Substitutions in a nanobody against a Nocardiopsaceae immunity protein

The target, a contact-dependent growth inhibition system immunity protein from Nocardiopsaceae: METPEEKYKNLSYLFNCYLHQDWTIEGENLSEVFDSSQALQNLSGGIQREAETLLAEEYDNQFLDDIFFGQWGAGYEPEADGLDDWQHVLKEIVRYCDRYTEVE

The starting nanobody and first baseline, numbered sequentially like the target: QVQLVESGGGLVQAGDSLRLSCAASGLTSRKYAMGWFRQAPGREREFVASITWLGNTRYGTDSVKGRFAISRDNAKNTMYLQMNSLKPEDTAVYYCAALVVTDDNDAEYYWGQGTQVTVSS

Co-folded model of the target and the binder:
Amino acid sequence: METPEEKYKNLSYLFNCYLHQDWTIEGENLSEVFDSSQALQNLSGGIQREAETLLAEEYDNQFLDDIFFGQWGAGYEPEADGLDDWQHVLKEIVRYCDRYTEVE
Amino acid sequence: QVQLVESGGGLVQAGDSLRLSCAASGLTSRKYAMGWFRQAPGREREFVASITWLGNTRYGTDSVKGRFAISRDNAKNTMYLQMNSLKPEDTAVYYCAALVVTDDNDAEYYWGQGTQVTVSS
């Protein structure tokens, strides 16, 4: 059985390596962070699939807070993009990834 | 090729301390995370702690955070897990892991072979 880190490895990478405690070195919001890194844009397919999978699980806000702030160490917070909670952040991540997922 | 080699496991008594090491080679990405997972017999693998290339740390539970400390030595390309106040429930195989982007535009975990930590009461 896979840990959340293994099941959502691309999301884990996004948060560990970009949306960490010093995340504003990458940009002021999600759009700027994605636009700042070709490597991150290249991961967008995996990030989108994992975000969609996580949304489909319908976890409550407390569970998502525990994953993002706890296990993934997010420094980014939903209010940086004017969003109410992690469910809305995940939806925005899916939307941003649309720009890159139709490469073929 | 990314390779990870753990060391420092062993048999200790409850209340003892132990320091695990993970030597890494082949890490070519500039942005990556390394960490420790553990698995006790008959249980699912669980996240213990991680540290990023910037030194940001994370811990799996409050109990671990208060007793374990993850660190790294960039010059030696080695990560450490200092385990204090060990309890029998910490008994597990501890795995070093690295999370990096591969040539296939996907994030992947690379795993060491594991090192056994056994804490007797």

Every structure and binding outcome here is a computational prediction, not a measurement.

Does the binder gain or lose affinity with lysine in place of Asp106 and arginine in place of Tyr109, both in CDR3? Result: It loses a great deal of predicted affinity. Asp106 pairs with the target's Lys9 and hydrogen-bonds to its Asn10, whereas lysine only grazes Asn10. Arg109 forms a salt bridge with the target's Glu5 but gives up the tyrosine's packing, and the binder shifts. Positive charges near Lys9 may be unwelcome, though neither substitution can be blamed alone.

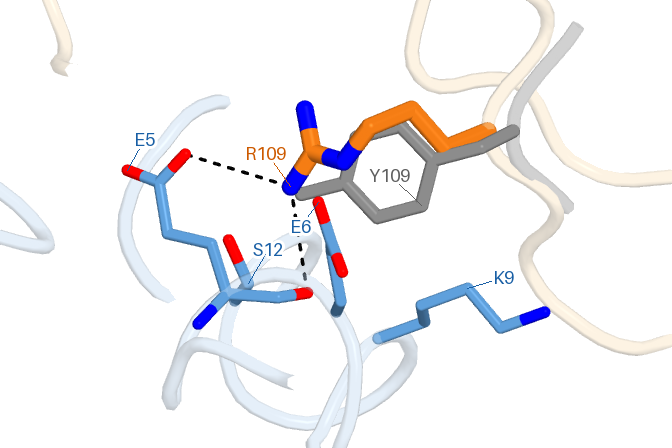
Arginine (orange) in place of Tyr109 (gray), with the target's Glu5, Glu6, Lys9 and Ser12 (blue). These views use one predicted model apiece and draw its polar contacts as dashes; the text follows the consensus of the predictions, so the two can differ.

Does binding survive histidine in place of Lys31 in CDR1, together with proline in place of Asp106? Result: No, it is predicted to weaken. His31 keeps the backbone hydrogen bond to the target's Tyr13, but the salt bridge to its Glu26 becomes a hydrogen bond. Proline cannot make the aspartate's polar contacts, and neighboring Ala107 loses its backbone bond to the target's Lys9. Either substitution could be responsible.

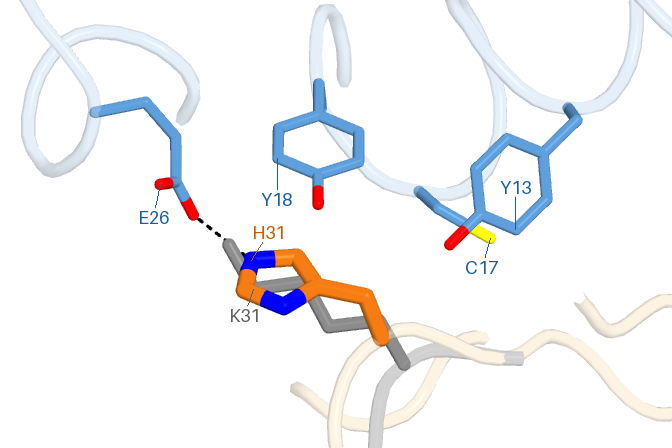
Histidine in place of Lys31, with the target's Tyr13, Cys17, Tyr18 and Glu26.

How would tyrosine in place of Arg58 in CDR2, with isoleucine in place of Val100 in CDR3, change engagement with the target? Result: Modelled engagement is about the same. Arg58 hydrogen-bonds to the target's Asn16 and Gln71 backbone and lies against Gln71 through Gly73, while tyrosine keeps only the Gly73 contact. Either residue at 100 just brushes the target's Tyr13. The arginine's network appears dispensable.

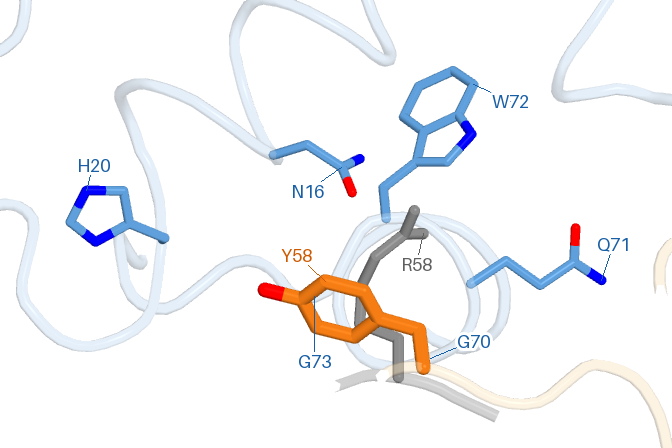
Tyrosine in place of Arg58, with the target's Asn16, His20 and Gly70 through Gly73.

Does the mutant with tyrosine in place of Lys31 gain or lose affinity? Result: Neither; predicted affinity hardly moves. Tyrosine keeps the backbone bond to the target's Tyr13 and the packing on its Tyr18, and meets Glu26 through packing and a hydrogen bond instead of a salt bridge. Position 31 seems not to need a charge.

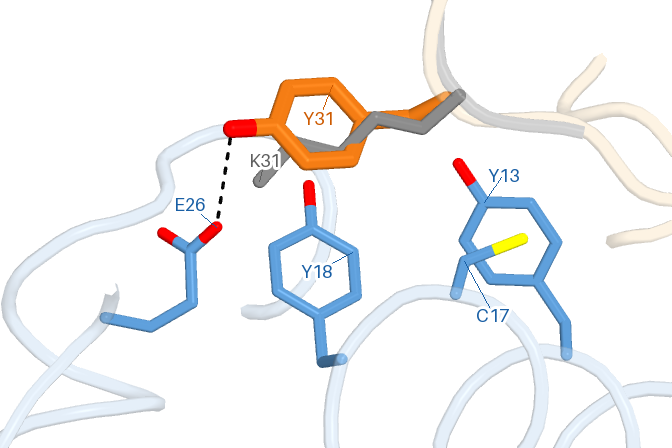
Tyrosine in place of Lys31, with the target's Tyr13, Cys17, Tyr18 and Glu26.

Does binding survive arginine in place of Leu99 in CDR3? Result: No, it is predicted to weaken severely. Leucine rests on Ser12 and Tyr13 of a target helix, and with arginine no reliable bound arrangement emerges. A long, charged side chain probably fits poorly here, so near the target's Lys9.

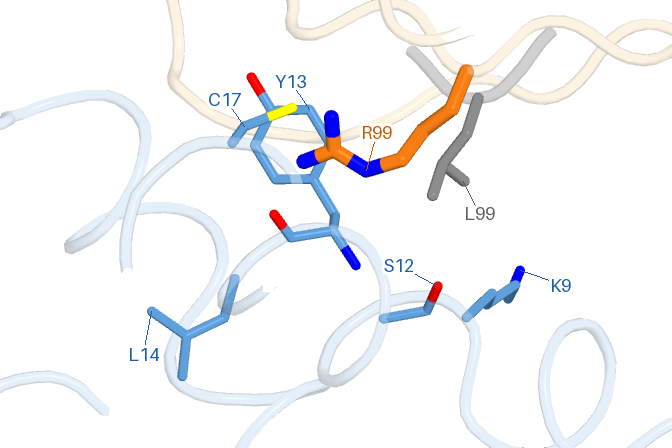
Arginine in place of Leu99, laid onto the baseline's pose, with the target's Lys9, Ser12, Tyr13, Leu14 and Cys17.

How would threonine in place of Asn105 in CDR3, with leucine in place of Tyr109, change engagement? Result: Computed engagement is essentially unchanged. Threonine loosens the contact with the target's Asn42. Leucine still packs on the target's Glu5 and Glu6, but loses the Lys9 contact and the bond to the Glu5 backbone. The binder's Trp53 gains contact with the target's Cys17, which may compensate.

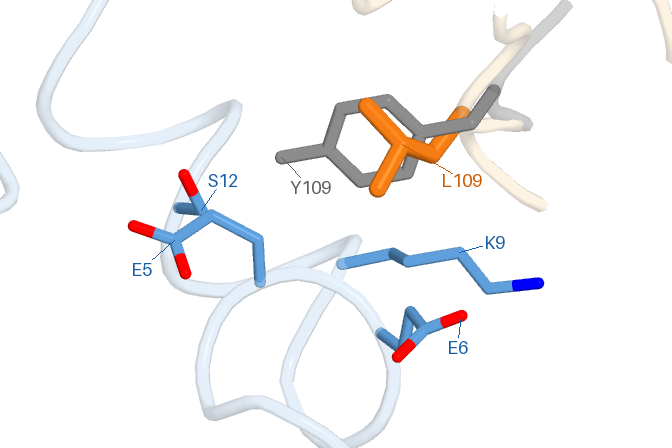
Leucine in place of Tyr109, with the target's Glu5, Glu6, Lys9 and Ser12.

Does the mutant with proline in place of Glu108 in CDR3 gain or lose affinity? Result: Predicted affinity falls sharply. Glutamate forms a salt bridge with the target's Lys9, and the mutant has no dependable docking position. Proline both removes the charge and restricts the backbone beside the binder's Ala107, which bonds to the target, so either effect could matter.

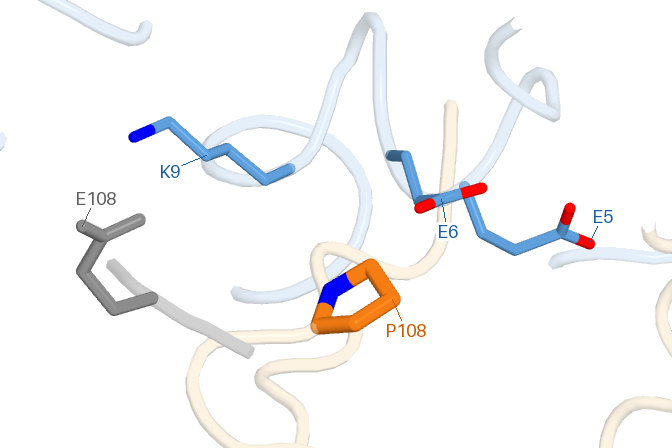
Proline in place of Glu108, laid onto the baseline's pose, with the target's Glu5, Glu6 and Lys9.

Does binding survive phenylalanine in place of Tyr109? Result: Yes, it is predicted to stay intact. Removing the hydroxyl removes the hydrogen bond to the target's Glu5 backbone, but the ring still lies against Glu5, Glu6 and Lys9. Nonpolar contact seems to be enough here, as the leucine mutant also suggests.

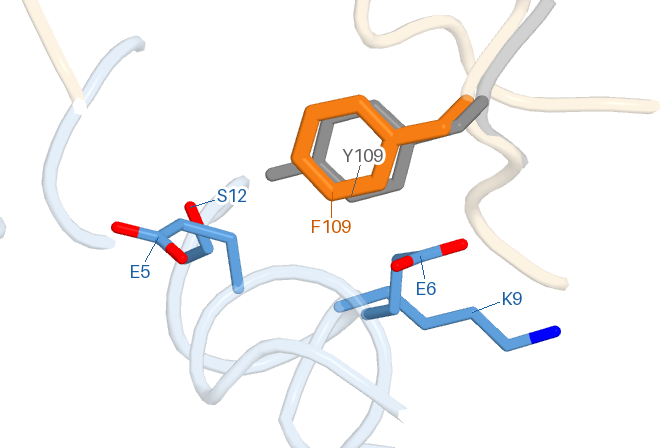
Phenylalanine in place of Tyr109, with the target's Glu5, Glu6, Lys9 and Ser12.

How would phenylalanine in place of Tyr59 in CDR2 change engagement? Result: It leaves modelled engagement much as it is. Neither ring makes lasting contact with the target, so the hydroxyl has no evident role in the interface.

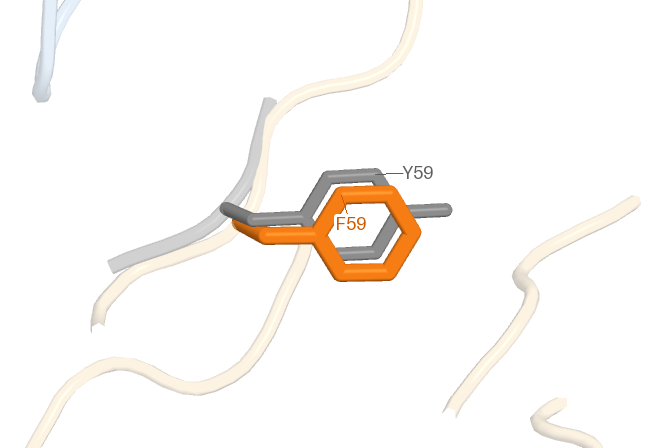
Phenylalanine in place of Tyr59, with no target residue close enough to draw.

Does the mutant with tryptophan in place of Asp106 gain or lose affinity? Result: Neither; expected affinity stays about level. The salt bridge to the target's Lys9 and hydrogen bond to its Asn10 give way to packing on Asn10 and Gly46. The broad ring may repay the lost polar bonds, which the light contacts of lysine and proline presumably cannot.

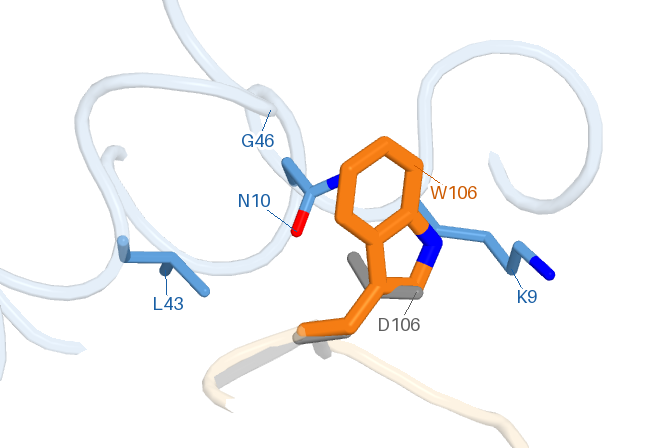
Tryptophan in place of Asp106, with the target's Lys9, Asn10, Leu43 and Gly46.

Does binding survive serine in place of Thr52 in CDR2? Result: Yes, with little predicted change. Lacking threonine's methyl group, serine only skims the target's Asn16. The binder's Ser50 gains a hydrogen bond to Asn16 and its Trp53 meets the target's Cys17, perhaps offsetting the loss.

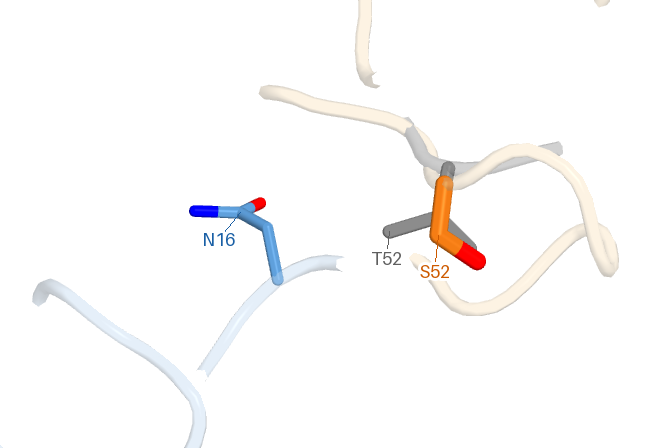
Serine in place of Thr52, with the target's Asn16.

How would serine in place of Leu99 change engagement? Result: It weakens modelled engagement. Leucine's packing on the target's Ser12 and Tyr13 shrinks to glancing contact with Lys9 and Tyr13, and the binder's framework residues Phe37 and Phe47 lose contacts too. Taken with the arginine mutant, this suggests a need for moderate, nonpolar bulk.

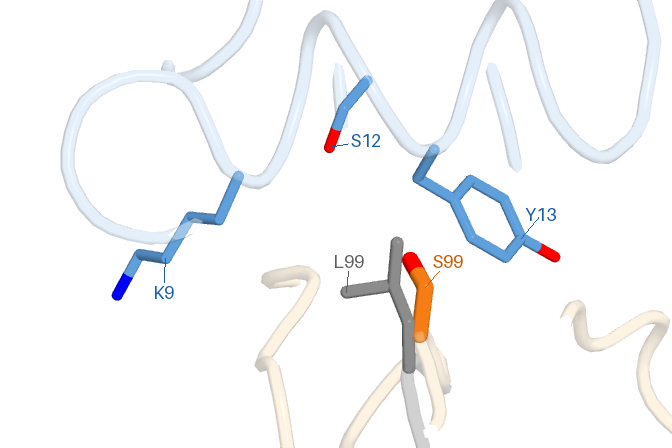
Serine in place of Leu99, with the target's Lys9, Ser12 and Tyr13.

Does the binder gain or lose affinity with isoleucine in place of Ala33 in CDR1 and tyrosine in place of Arg58? Result: It gains predicted affinity, and this mutant becomes the baseline. Alanine touches only the target's Asn16, while isoleucine also reaches Tyr13 and Cys17, about a helical turn apart. Tyr58 again trades the arginine's network for contact with the target's Gly73. Its earlier neutral showing points toward better packing at 33 as the cause, but isoleucine is not tested alone.

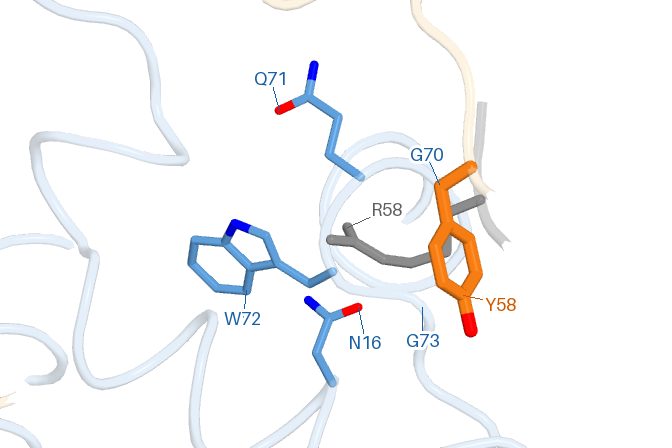
Tyrosine in place of Arg58, with the target's Asn16 and Gly70 through Gly73.

Does binding survive aspartate in place of Asn56 in CDR2, together with tyrosine in place of Asp106? Result: No, predicted binding drops steeply. Asn56 lies at the fringe of the target's His20, and Asp106 bonds to its Lys9 and Asn10. The mutant yields no trustworthy complex, so contacts cannot explain the drop. Since tryptophan is tolerated at 106 in the starting design, bulk alone is a doubtful culprit.

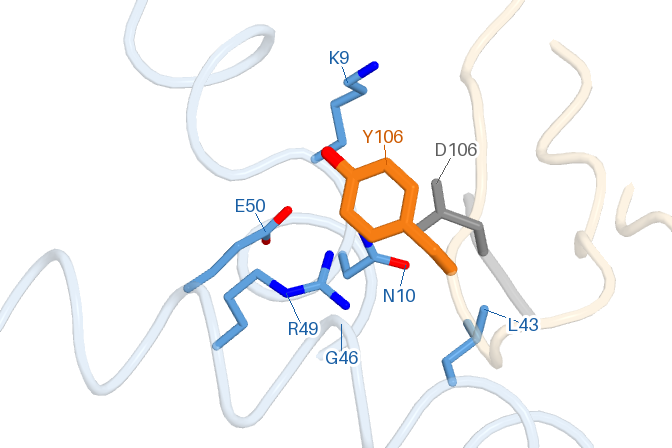
Tyrosine in place of Asp106, with the target's Lys9, Asn10, Leu43, Gly46, Arg49 and Glu50.

How would phenylalanine in place of Lys31 change engagement? Result: It strengthens modelled engagement, and Phe31 joins the baseline. The backbone bond to the target's Tyr13 remains, while lysine's contacts with Cys17, Tyr18 and Glu26 disappear. The binder's Thr52 now packs on Cys17, and its Trp53 on both Tyr13 and Cys17. The benefit may therefore be indirect. Tyrosine's neutral result comes from a different baseline, so the two rings cannot be compared directly.

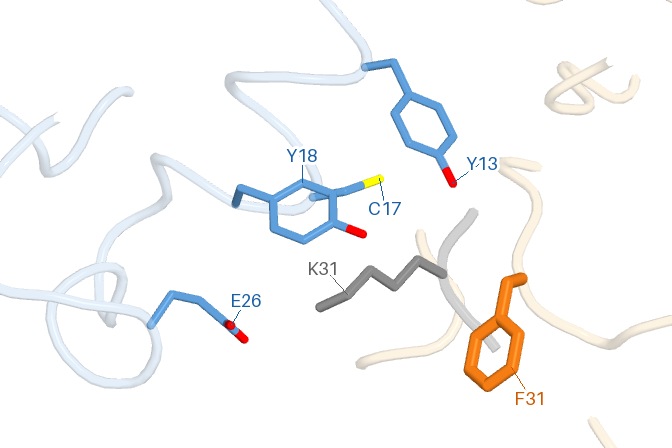
Phenylalanine in place of Lys31, with the target's Tyr13, Cys17, Tyr18 and Glu26.

Does the mutant with proline in place of Val101 in CDR3 gain or lose affinity? Result: It gains predicted affinity, and Pro101 is carried forward. Both residues sit against the target's Tyr13 and Leu43. The binder's Asn105 gains a hydrogen bond to the target's Gly45 backbone, while Asp106 lets go of the target's Lys9. Proline may hold the loop in a favorable shape while preserving nonpolar contact.

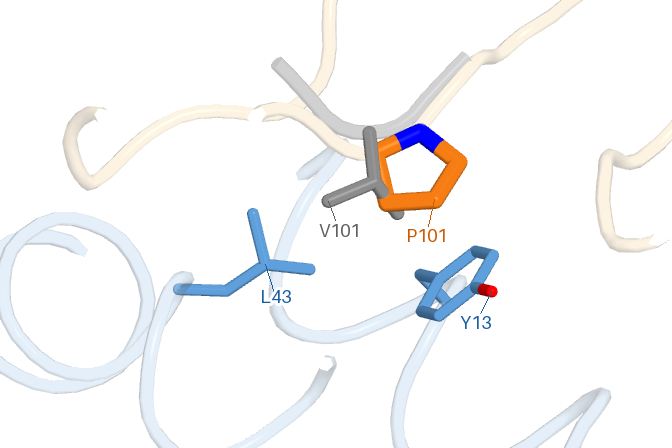
Proline in place of Val101, with the target's Tyr13 and Leu43.

Does binding survive glutamine in place of Leu99? Result: No, it is predicted to weaken greatly. Leucine in this baseline packs on the target's Lys9. Glutamine bonds to that residue's backbone and touches Tyr13, but the binder's Ala107 loses its own bond to Lys9. Despite some new contacts elsewhere, the outcome fits the arginine and serine mutants: this spot appears to disfavor polar side chains.

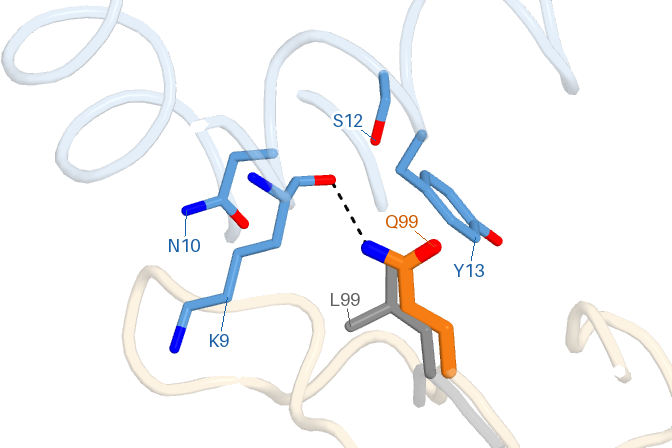
Glutamine in place of Leu99, with the target's Lys9, Asn10, Ser12 and Tyr13.

How would alanine in place of Ile33 and valine in place of Pro101 change engagement? Result: Modelled engagement becomes much weaker. Restoring alanine swaps packing on the target's Tyr13 and Cys17 for contact with Asn16, while valine touches the same residues as proline. The binder shifts, and its framework Arg45 loses a salt bridge to the target's Glu6. This supports the value of Ile33 and Pro101 together without apportioning it.

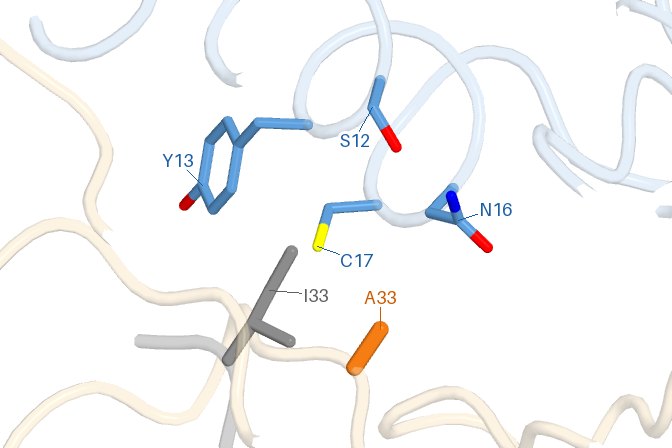
Alanine in place of Ile33, with the target's Ser12, Tyr13, Asn16 and Cys17.

Does the mutant with serine in place of Leu54 in CDR2 gain or lose affinity? Result: Neither; predicted affinity is about the same, and the baseline keeps leucine. Leucine leans on His20 in a target loop, while serine makes no steady contact. That contact apparently contributes little.

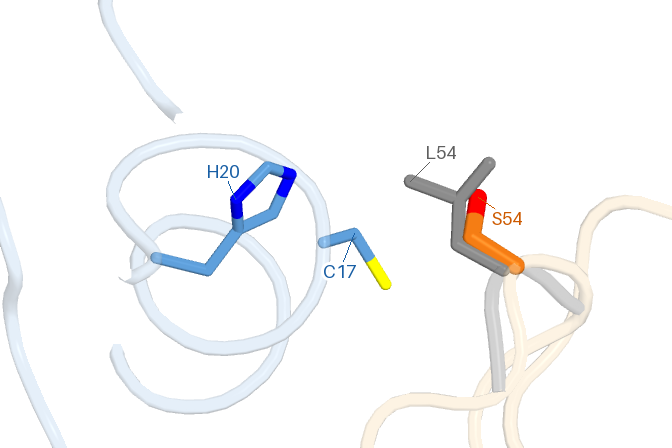
Serine in place of Leu54, with the target's Cys17 and His20.

The best design overall carries Phe31, Ile33, Tyr58 and Pro101, and is predicted to bind far better than the start, with a confidently modelled interface: QVQLVESGGGLVQAGDSLRLSCAASGLTSRFYIMGWFRQAPGREREFVASITWLGNTYYGTDSVKGRFAISRDNAKNTMYLQMNSLKPEDTAVYYCAALVPTDDNDAEYYWGQGTQVTVSS

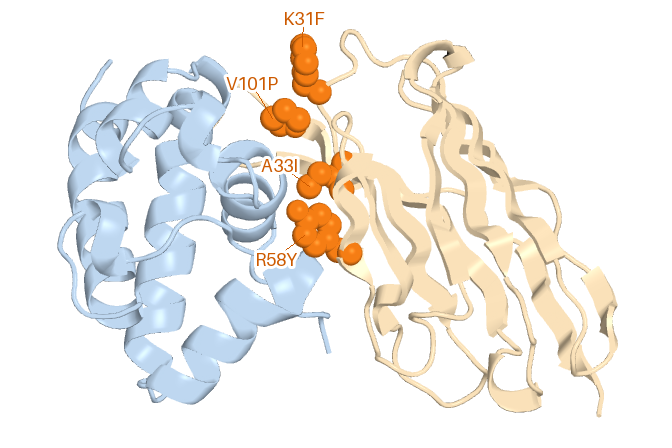
The whole final complex, with the target pale blue, the binder pale orange and side chains that differ from the start as orange spheres.

The predictions favor nonpolar coverage of the target helix bearing Lys9, Tyr13 and Cys17. On the binder, that means leucine at 99 against Lys9, isoleucine at 33 and tryptophan at 53 against Tyr13 and Cys17, and proline at 101 against Tyr13 and Leu43. Phenylalanine is favored over lysine at 31, and an aromatic ring or leucine serves at 109, against the target's Glu5 and Glu6.

Polar contacts complete the modelled interface. The backbones of the binder's Phe31 and Ala107 bond to the same helix, its Asn105 bonds to the target's backbone around Gly45, and its Arg45 and Asp106 pair with the target's Glu6 and Arg49, respectively. Binder positions 52, 54, 58 and 59 tolerate the substitutions tried. The predictions argue against polar or charged residues at 99, proline at 108, and positive charges at 106 and 109 together. They also caution against judging a side chain by its own bonds, since Gln99 adds a hydrogen bond and fares much worse, while Phe31 gives up a salt bridge and fares better.